# Sequence changes in a minibinder against a CdiA C-terminal domain protein

The target was a tRNA nuclease CdiA C-terminal domain-containing protein from Cyanophyceae.

Target sequence, possibly a single domain: MVNNGTNQTPKQNSANCGSIDESERAFGATERAIAEFLEREGKNVKALAEKTDGGRNPDAEVDGKPTEFKSLDFGATSATVKNQINNSIRRGGQARDIIIDARTSGLIESEAERGLERAKNITRGKIDRVRIIGDRYDITFTDFQ

Starting binder, 77 residues: NEKEEKEERYKILMKIMMRILKKLKKLEEKSDTEDEEEYEKLQKKYKKLNKKNKKVIKKLNKVAKELGLPLIQIRDN

In silico complex, binder last:
Amino acid sequence: MVNNGTNQTPKQNSANCGSIDESERAFGATERAIAEFLEREGKNVKALAEKTDGGRNPDAEVDGKPTEFKSLDFGATSATVKNQINNSIRRGGQARDIIIDARTSGLIESEAERGLERAKNITRGKIDRVRIIGDRYDITFTDFQ
Amino acid sequence: NEKEEKEERYKILMKIMMRILKKLKKLEEKSDTEDEEEYEKLQKKYKKLNKKNKKVIKKLNKVAKELGLPLIQIRDN
């Protein structure tokens, strides 16, 4: 894609290009699939190292915001979505954003939405946003209590 | 013949996978509990059964490849 701006805006500084920063640690394969998806959207993704004191870090920062990455196995259902969100909360994670990669899970959009709705009341102010990236759908839910 | 034998093996593995998926779904539905000990027990059962299903899917994929059928992606680790 060639973008020849006539107004002298440098494209090499381009905020439109995403990045993946693995200087603290490398992403695992399922995390990298999410990071690459986000990078293609132009987001800056940083893998966060685990704390040395046994405390939990989020998996990543996405444009500076702490974010948990989840990947669903084939055969996932609405209960799987709810359980993944619940697991994130139970583990004492510090991220208020969760990105769930459901692209190879077979989870259809209506079941993903149902899973988010089922999780609505269990988050008790700990989660701001959950995004589910599925096969030909991409939904974001913010109506958590 | 060999093609028919591979097709029968594919059907058997598919049935096994579907049975395990049904059990996994039941375990996840039961995980909607506030009893912490029960939750942890169900998560351990889920983890073991899910690992078994990934092994079944790997066998299913080998047969599917020989038959020119789509593969099921497995997310290890």
């Amino acid at each position: 894609m060639v973008n020849n701006g006539t107004n002298q805006t440098p494209k090499q500084n381009s905020a439109n290009c995403g990045s993946i920063d693995e200087s603290e640690r490398a992403f695992g394969a399922t995390e990298r699939a999410i990071a690459e998806f986000l990078e293609r959207e132009g987001k800056n993704v940083k893998a966060l190292a685990e704390k040395t004191d046994g405390g939990r870090n989020p998996d990543a920062e996405v444009d500076g915001k702490p974010t948990e990455f989840k990947s669903l196995d084939f055969g996932a259902t609405s209960a799987t979505v709810k359980n993944q969100i619940n697991n994130s909360i139970r583990r004492g994670g510090q991220a208020r954003d969760i990105i769930i990669d459901a692209r190879t899970s077979g989870l259809i959009e209506s079941e993903a939405e149902r899973g988010l709705e089922r999780a609505k009341n269990i988050t008790r102010g700990k989660i701001d946003r959950v995004r589910i990236i599925g096969d030909r759908y991409d939904i974001t839910f913010t109506d958590f209590q | 013949n060999e093609k028919e034998e591979k097709e029968e093996r594919y059907k058997i593995l598919m049935k096994i996978m579907m049975r395990i998926l049904k059990k996994l779904k039941k375990l996840e539905e039961k995980s909607d509990t506030e009893d912490e000990e029960e939750y942890e027990k169900l998560q351990k059962k889920y983890k073991k059964l899910n690992k078994k299903n990934k092994k079944v899917i790997k066998k299913l994929n080998k047969v599917a490849k020989e038959l020119g059928l789509p593969l099921i992606q497995i997310r290890d680790n």

All structures and binding outcomes described here were predicted from modeled target–binder complexes, not measured.

## Variant 1

Changing binder methionine 17 to arginine and leucine 21 to alanine gave much looser predicted binding than the starting design, the first running best. These first-helix residues had rested against Phe74 and Gly75 in a target loop. The variant could not be placed reliably on the target. Adding charge and removing nonpolar bulk may have spoiled this hydrophobic contact.

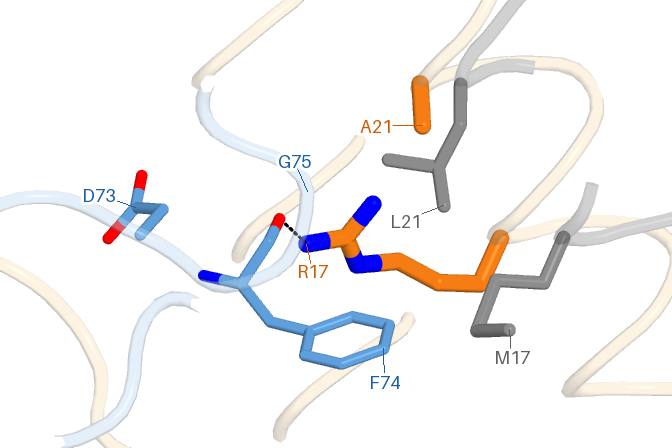
Methionine 17 to arginine and leucine 21 to alanine near target Asp73, Phe74 and Gly75, with old side chains gray, new ones orange and target residues blue. These views use one predicted model apiece and draw its polar contacts as dashes; a bond that most other predictions lack is treated as absent in the text.

## Variant 2

Evaluating leucine 21 to alanine together with isoleucine 72 to phenylalanine suggested far poorer binding. Binder Leu21 had covered target Gly75, and Ile72, in a binder loop, had packed against target Phe74. Again, no dependable complex emerged. Alanine 21 was common to both variants so far, but it was never tested alone, and the bulkier ring at 72 could also have interfered.

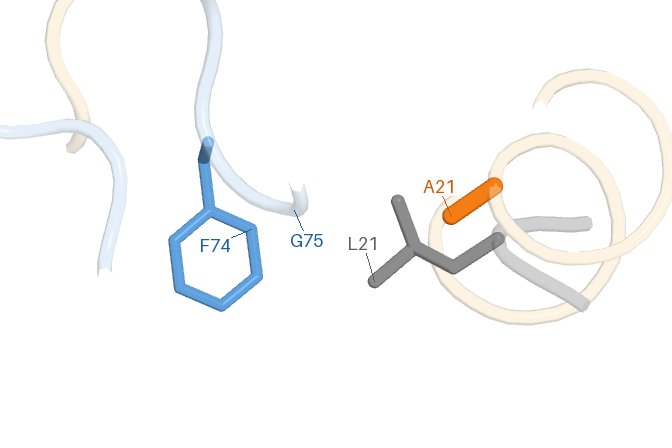
Leucine 21 to alanine, with target Phe74 and Gly75.

## Variant 3

Lysine 15 to arginine and methionine 17 to tyrosine, both in the binder's first helix, strongly disfavored predicted binding. Lys15 had no persistent contact, whereas Met17 had lain against target Phe74. The new binding geometry was uncertain. As with arginine earlier, a larger, more polar side chain may have fitted this spot less well than methionine.

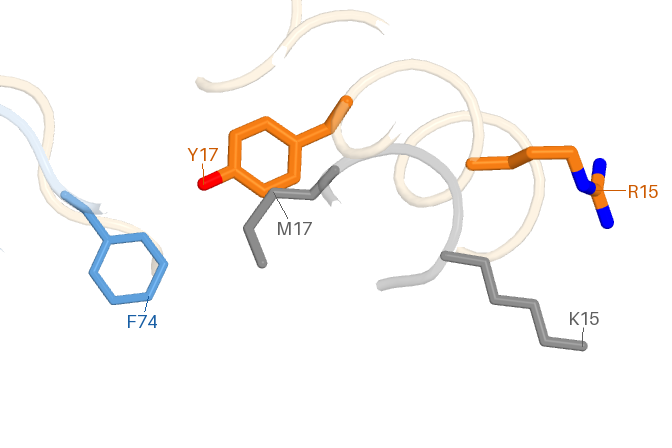
Methionine 17 to tyrosine and lysine 15 to arginine, with target Phe74.

## Variant 4

When aspartate 32 to glutamate and arginine 75 to alanine were introduced in the binder's loops, predicted binding loosened. Glu32 kept the salt bridge to target Lys82, packed against it and also reached target Arg118, while binder Gln43 gained a hydrogen bond to target Asn83. Arg75 had packed on target Thr30, paired with Asp101 and hydrogen-bonded to Thr104; alanine only grazed that surface. This loss plausibly outweighed the gains.

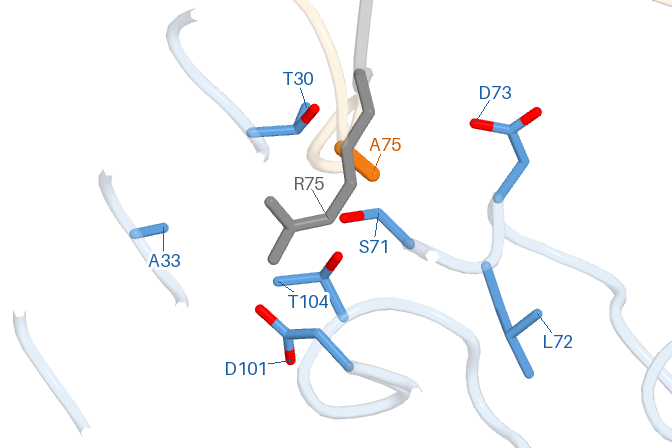
Arginine 75 to alanine, with target Thr30, Leu72, Asp73, Asp101 and Thr104 among the residues drawn.

## Variant 5

Modeling glutamate 36 to lysine with lysine 54 to arginine pointed to much poorer binding. In the binder's second helix, Glu36 had formed a salt bridge with target Arg90, and Lys54 another with target Asp73. The variant had no well-defined placement. Arginine preserved the charge at 54, so the likelier cause was the positive charge introduced opposite Arg90.

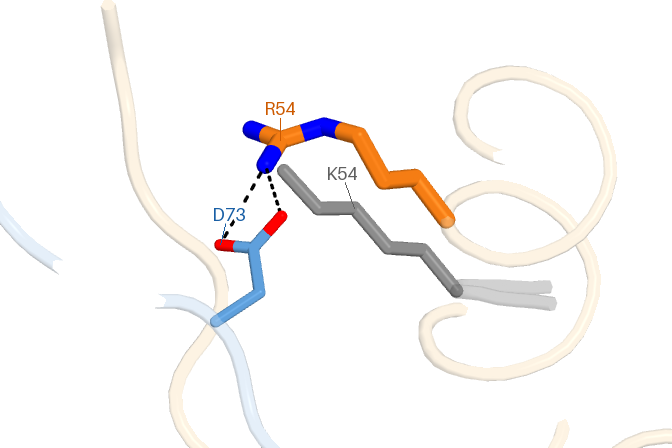
Lysine 54 to arginine, with target Asp73.

## Variant 6

Glutamate 28 to tryptophan and aspartate 76 to glutamate together disfavored predicted binding. First-helix Glu28 had packed on target Ala79 and Thr80 and hydrogen-bonded to the latter. Tryptophan lay against Thr80 and Asn83 without that bond, and position 76 remained unengaged.

Binder Asp32 gained packing on target Lys82 and binder Tyr46 a hydrogen bond to target Asp73, but binder Leu21 left target Gly75. The large ring may have displaced the helix.

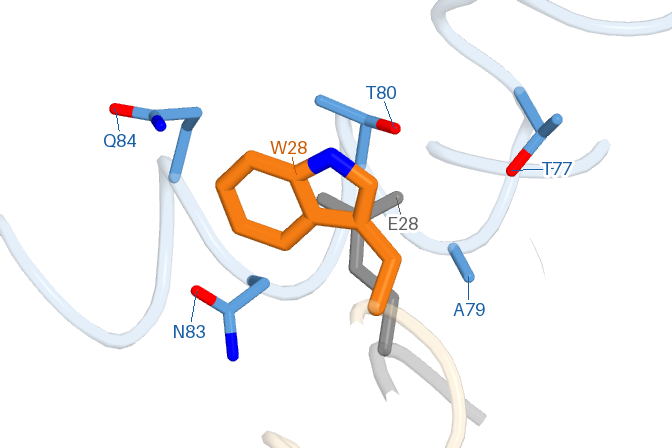
Glutamate 28 to tryptophan, with target Thr77, Ala79, Thr80, Asn83 and Gln84.

## Variant 7

Introducing leucine 27 to valine and arginine 75 to asparagine tightened predicted binding, and this variant became the running best. Position 27, in the first helix, had no lasting contact before or after. Asn75 gave up arginine's links to target Asp101 and Thor104 but still packed on Thr30 and hydrogen-bonded to the backbone of target Leu72. The salt bridge was therefore dispensable. A short amide, able to bond where alanine could not, may have suited this site.

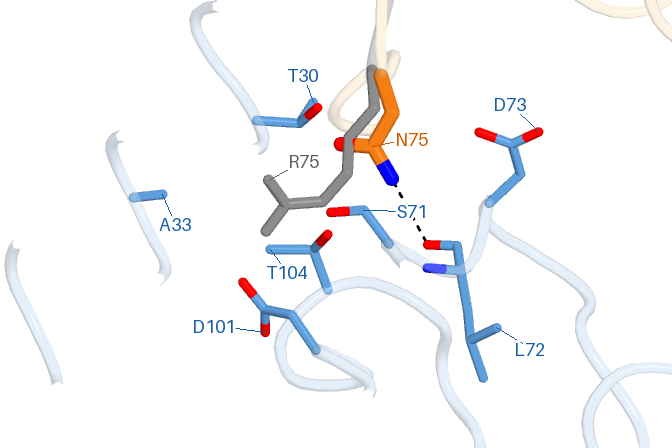
Arginine 75 to asparagine, with target Thr30, Leu72, Asp73, Asp101 and Thr104 among the residues drawn.

## Variant 8

Assessing glutamate 36 to aspartate with asparagine 77 to aspartate suggested better binding, and both changes were carried forward. Binder Asp36 retained the salt bridge to target Arg90, while the terminal residue 77 had no consistent contact in either form. The contacts did not explain the gain, although a shorter acid has less flexibility to lose on pairing.

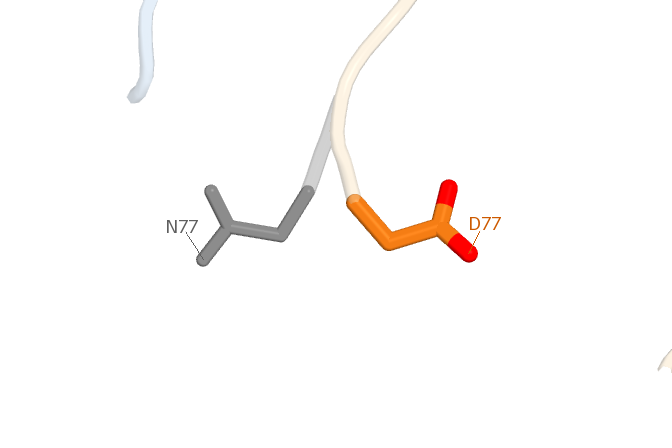
Asparagine 77 to aspartate, with no target residue close enough to be drawn.

## Variant 9

Glutamate 8 to leucine and asparagine 50 to tryptophan disfavored predicted binding relative to the new running best. Position 8 stayed out of contact. In the second helix, tryptophan replaced Asn50's hydrogen bond to target Asp73 with packing, and binder Lys54 and Asn75 also lost their bonds to that aspartate.

Binder Tyr46 gained a hydrogen bond to it, and binder Glu29 packed on target Ala79. Even so, the ring seemed to crowd a carboxylate better served by polar partners.

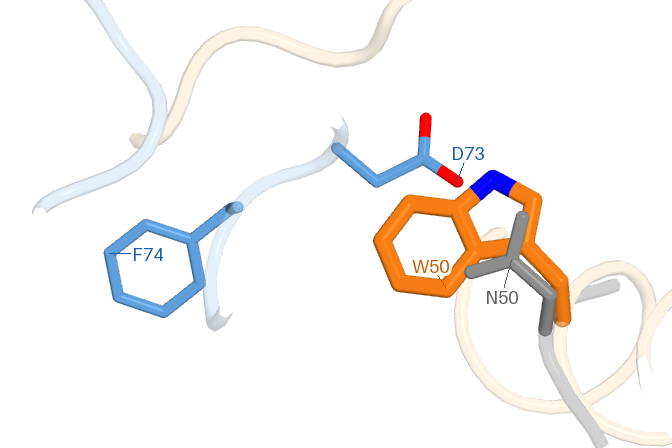
Asparagine 50 to tryptophan, with target Asp73 and Phe74.

## Variant 10

With glutamate 5 to lysine and leucine 21 to isoleucine introduced, the prediction was for looser binding. Position 5 did not engage the target. Ile21 packed on target Phe74 and Gly75, as leucine did in the running best, and binder Glu40 gained a salt bridge to target Arg91. These contacts left the decline unexplained, though isoleucine's branching near the backbone is less favorable in a helix.

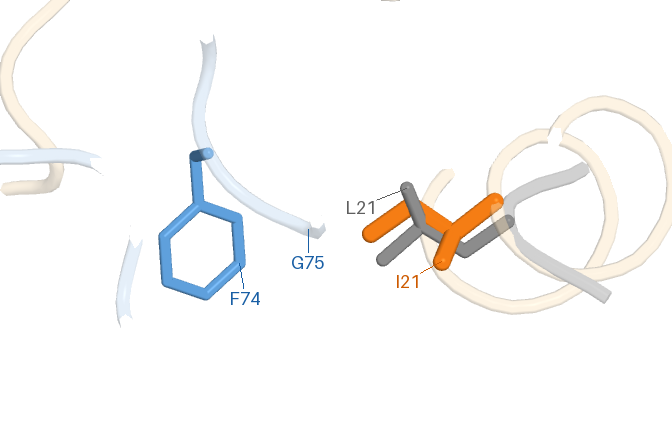
Leucine 21 to isoleucine, with target Phe74 and Gly75.

## Variant 11

Modeling glutamate 29 to phenylalanine with tyrosine 39 to glutamate indicated far poorer binding. First-helix Glu29 had paired with target Arg118, and second-helix Tyr39 had packed against target Arg90. No trustworthy arrangement was found for the variant. Losing either the charge pair or the aromatic support for the arginine could have been responsible.

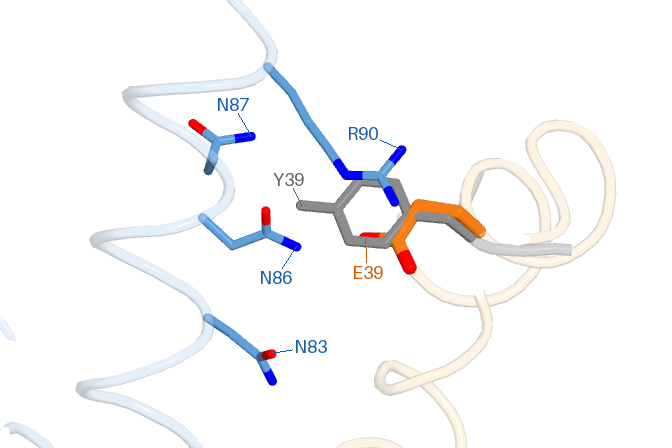
Tyrosine 39 to glutamate, laid onto the earlier design's pose, with target Asn83, Asn86, Asn87 and Arg90.

## Variant 12

Leucine 21 to methionine and lysine 25 to proline, on the binding face of the first helix, strongly disfavored predicted binding. Met21 kept contact with target Phe74 but lost Gly75. Pro25 packed on target Thr77 as lysine had, and binder Glu28 and Glu29 gained packing on target Ala79. The contact changes were modest for so large a decline. Proline, which cannot donate a backbone hydrogen bond, may have strained the helix.

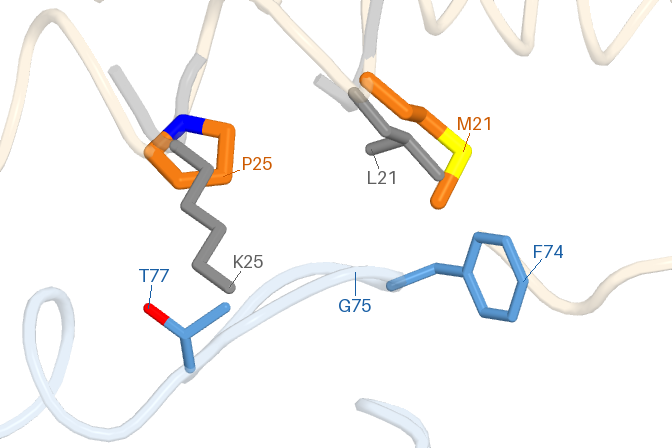
Leucine 21 to methionine and lysine 25 to proline, with target Phe74, Gly75 and Thr77.

## Variant 13

When glutamate 28 to glutamine and threonine 33 to phenylalanine were introduced, predicted binding weakened. Gln28 kept a backbone hydrogen bond to target Asn83 and added another bond to it, but lost both packing and bonding with Thr80. In the loop between the helices, Phe33 lost threonine's backbone hydrogen bond to target Arg90. Binder Lys25 also left target Thr77.

New contacts from binder Asp32, Tyr39 and Asn50 to target Arg118, Asn83 and Asp73, respectively, apparently did not compensate.

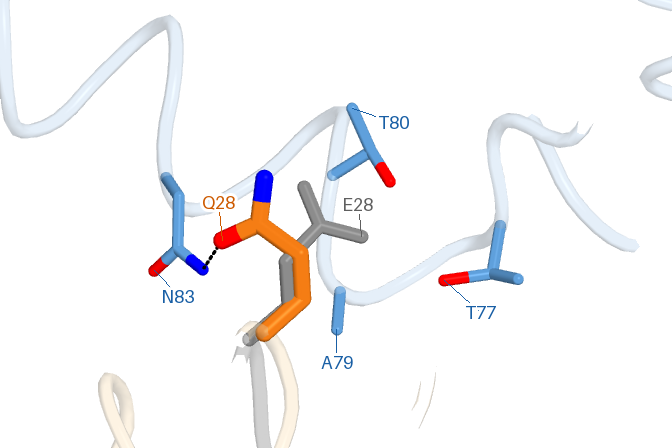
Glutamate 28 to glutamine, with target Thr77, Ala79, Thr80 and Asn83.

## Variant 14

Evaluating glutamate 29 to arginine with aspartate 36 to leucine suggested much poorer binding. Both of these binder acids had formed salt bridges, with target Arg118 and Arg90 respectively. Arg29 held no stable contact, and Leu36 only brushed Arg90. Together with variants 5 and 11, this implied that the target's arginines favored negative partners, although neither position was changed alone.

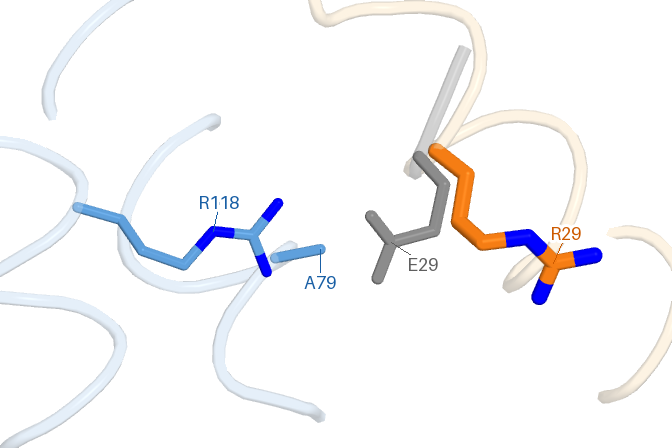
Glutamate 29 to arginine, with target Ala79 and Arg118.

## Variant 15

Asparagine 50 to phenylalanine and asparagine 75 to methionine, both at the interface, strongly disfavored predicted binding. In the running best, both amides hydrogen-bonded to target Asp73, and Asn75 also bonded to the Leu72 backbone and packed on Thr30. The variant's position on the target was unresolved. Neither nonpolar replacement could supply those bonds, which probably left this polar patch poorly matched.

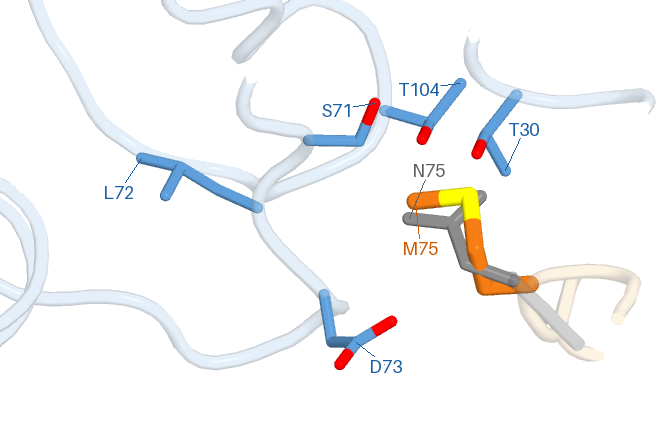
Asparagine 75 to methionine, with target Thr30, Ser71, Leu72, Asp73 and Thr104.

## Variant 16

Introducing tyrosine 46 to asparagine and glutamine 73 to valine gave tighter predicted binding and a new running best. Second-helix residue 46 exchanged a glancing contact with target Asp73 for one with Asn83. In the binder's terminal loop, Val73 packed on target Thr104 as glutamine had, perhaps matching the threonine methyl group better.

Binder Glu28 gained packing on target Ala79 and Asn83, and binder Glu29 on Ala79. Binder Leu21 lost target Phe74, Glu28 its backbone bond to Asn83, and Asn50 its bond to Asp73. The benefit may have reflected a small repositioning and could not be assigned to either change.

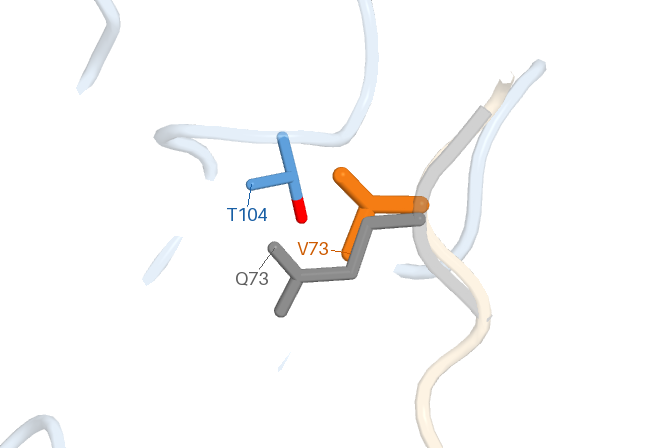
Glutamine 73 to valine, with target Thr104.

## Variant 17

Assessing arginine 9 to glutamate with glutamate 29 to aspartate suggested essentially unchanged binding, so the running best was retained. Position 9 remained out of contact. Asp29 lost packing on target Ala79 but kept the Arg118 salt bridge, and both it and binder Glu28 gained backbone hydrogen bonds to target Lys82. Charge appeared to matter more than length at position 29.

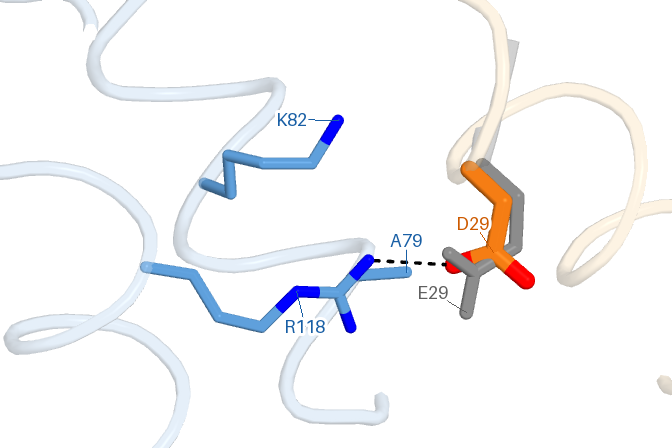
Glutamate 29 to aspartate, with target Ala79, Lys82 and Arg118.

## Variant 18

Glutamate 34 to aspartate and aspartate 77 to asparagine, both in binder loops, disfavored predicted binding. In the running best, Glu34 paired with target Arg124 and Asp77 hydrogen-bonded to target Thr30. Asn77 kept that bond and added packing, but Asp34 lost its salt bridge and only skimmed Arg90, perhaps being too short. Binder Glu28 also lost packing on target Asn83, and binder Gln43 its hydrogen bond to target Asn87.

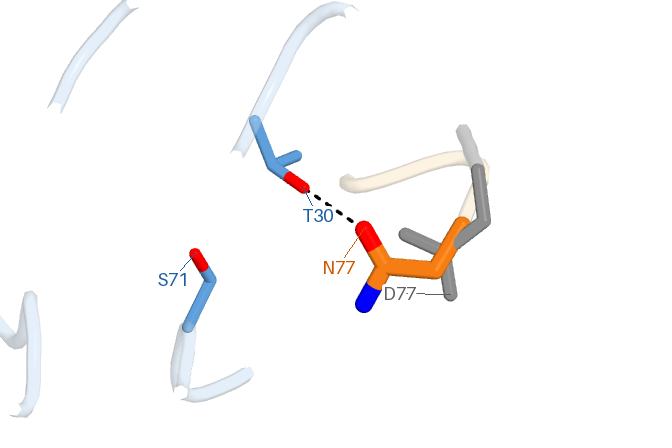
Aspartate 77 to asparagine, with target Thr30 and Ser71.

## Variant 19

With lysine 25 to glutamate and threonine 33 to serine introduced, predicted binding held steady, and neither change was kept. Glu25 packed on target Thr77, which lysine had only lightly touched in the running best. Ser33 preserved the backbone hydrogen bond to target Arg90. Position 25 thus seemed to tolerate either charge, and position 33 either small hydroxyl residue.

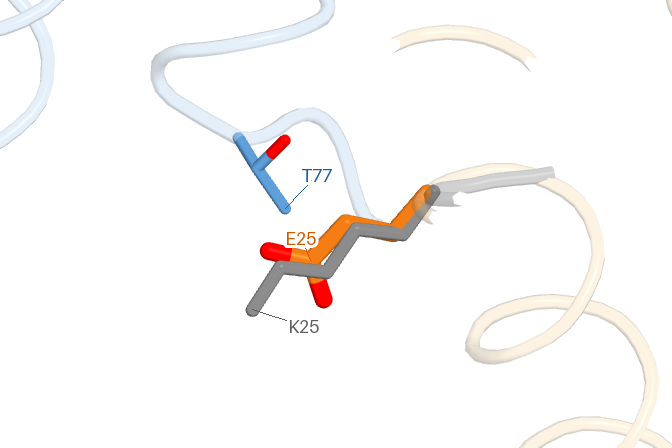
Lysine 25 to glutamate, with target Thr77.

## Best design and target preferences

Variant 16 was the best overall, with a confidently modeled interface and far better predicted binding than the start. It carried leucine 27 to valine, glutamate 36 to aspartate, tyrosine 46 to asparagine, glutamine 73 to valine, arginine 75 to asparagine and asparagine 77 to aspartate.

Final binder sequence: NEKEEKEERYKILMKIMMRILKKLKKVEEKSDTEDDEEYEKLQKKNKKLNKKNKKVIKKLNKVAKELGLPLIVINDD

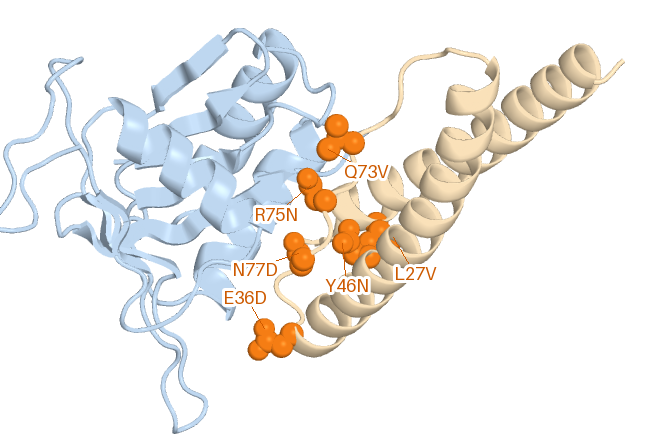
The final complex, with the target pale blue, the binder pale orange and side chains that differ from the start as orange spheres.

Because changes came in pairs, preferences at single positions remained inferences. The predictions favored nonpolar binder residues against the target's Phe74–Gly75 loop, namely Met17, Leu21 and Ile72, with Val73 against target Thr104. They also favored acids at binder positions 29, 32, 34, 36 and 40, facing target Arg118, Lys82, Arg124, Arg90 and Arg91, respectively. Either length served at 29, whereas the best design had glutamate at 34 and aspartate at 36.

Polar contacts completed the favored interface. Binder Glu28 bonded to target Thr80, Gln43 to Asn83 and Asn87, Asn75 to Leu72 and Asp73, and Asp77 to Thr30. Binder Tyr39 lay against target Arg90 and Arg91 and bonded to Asn87, while the backbone at binder positions 31 and 33 engaged target Asn86 and Arg90.

The predictions argued against positive or nonpolar residues at binder positions 29 and 36, aromatic rings at 17, 28, 33, 50 and 72, replacing Leu21 or Tyr39, proline at 25, and nonpolar residues at 75.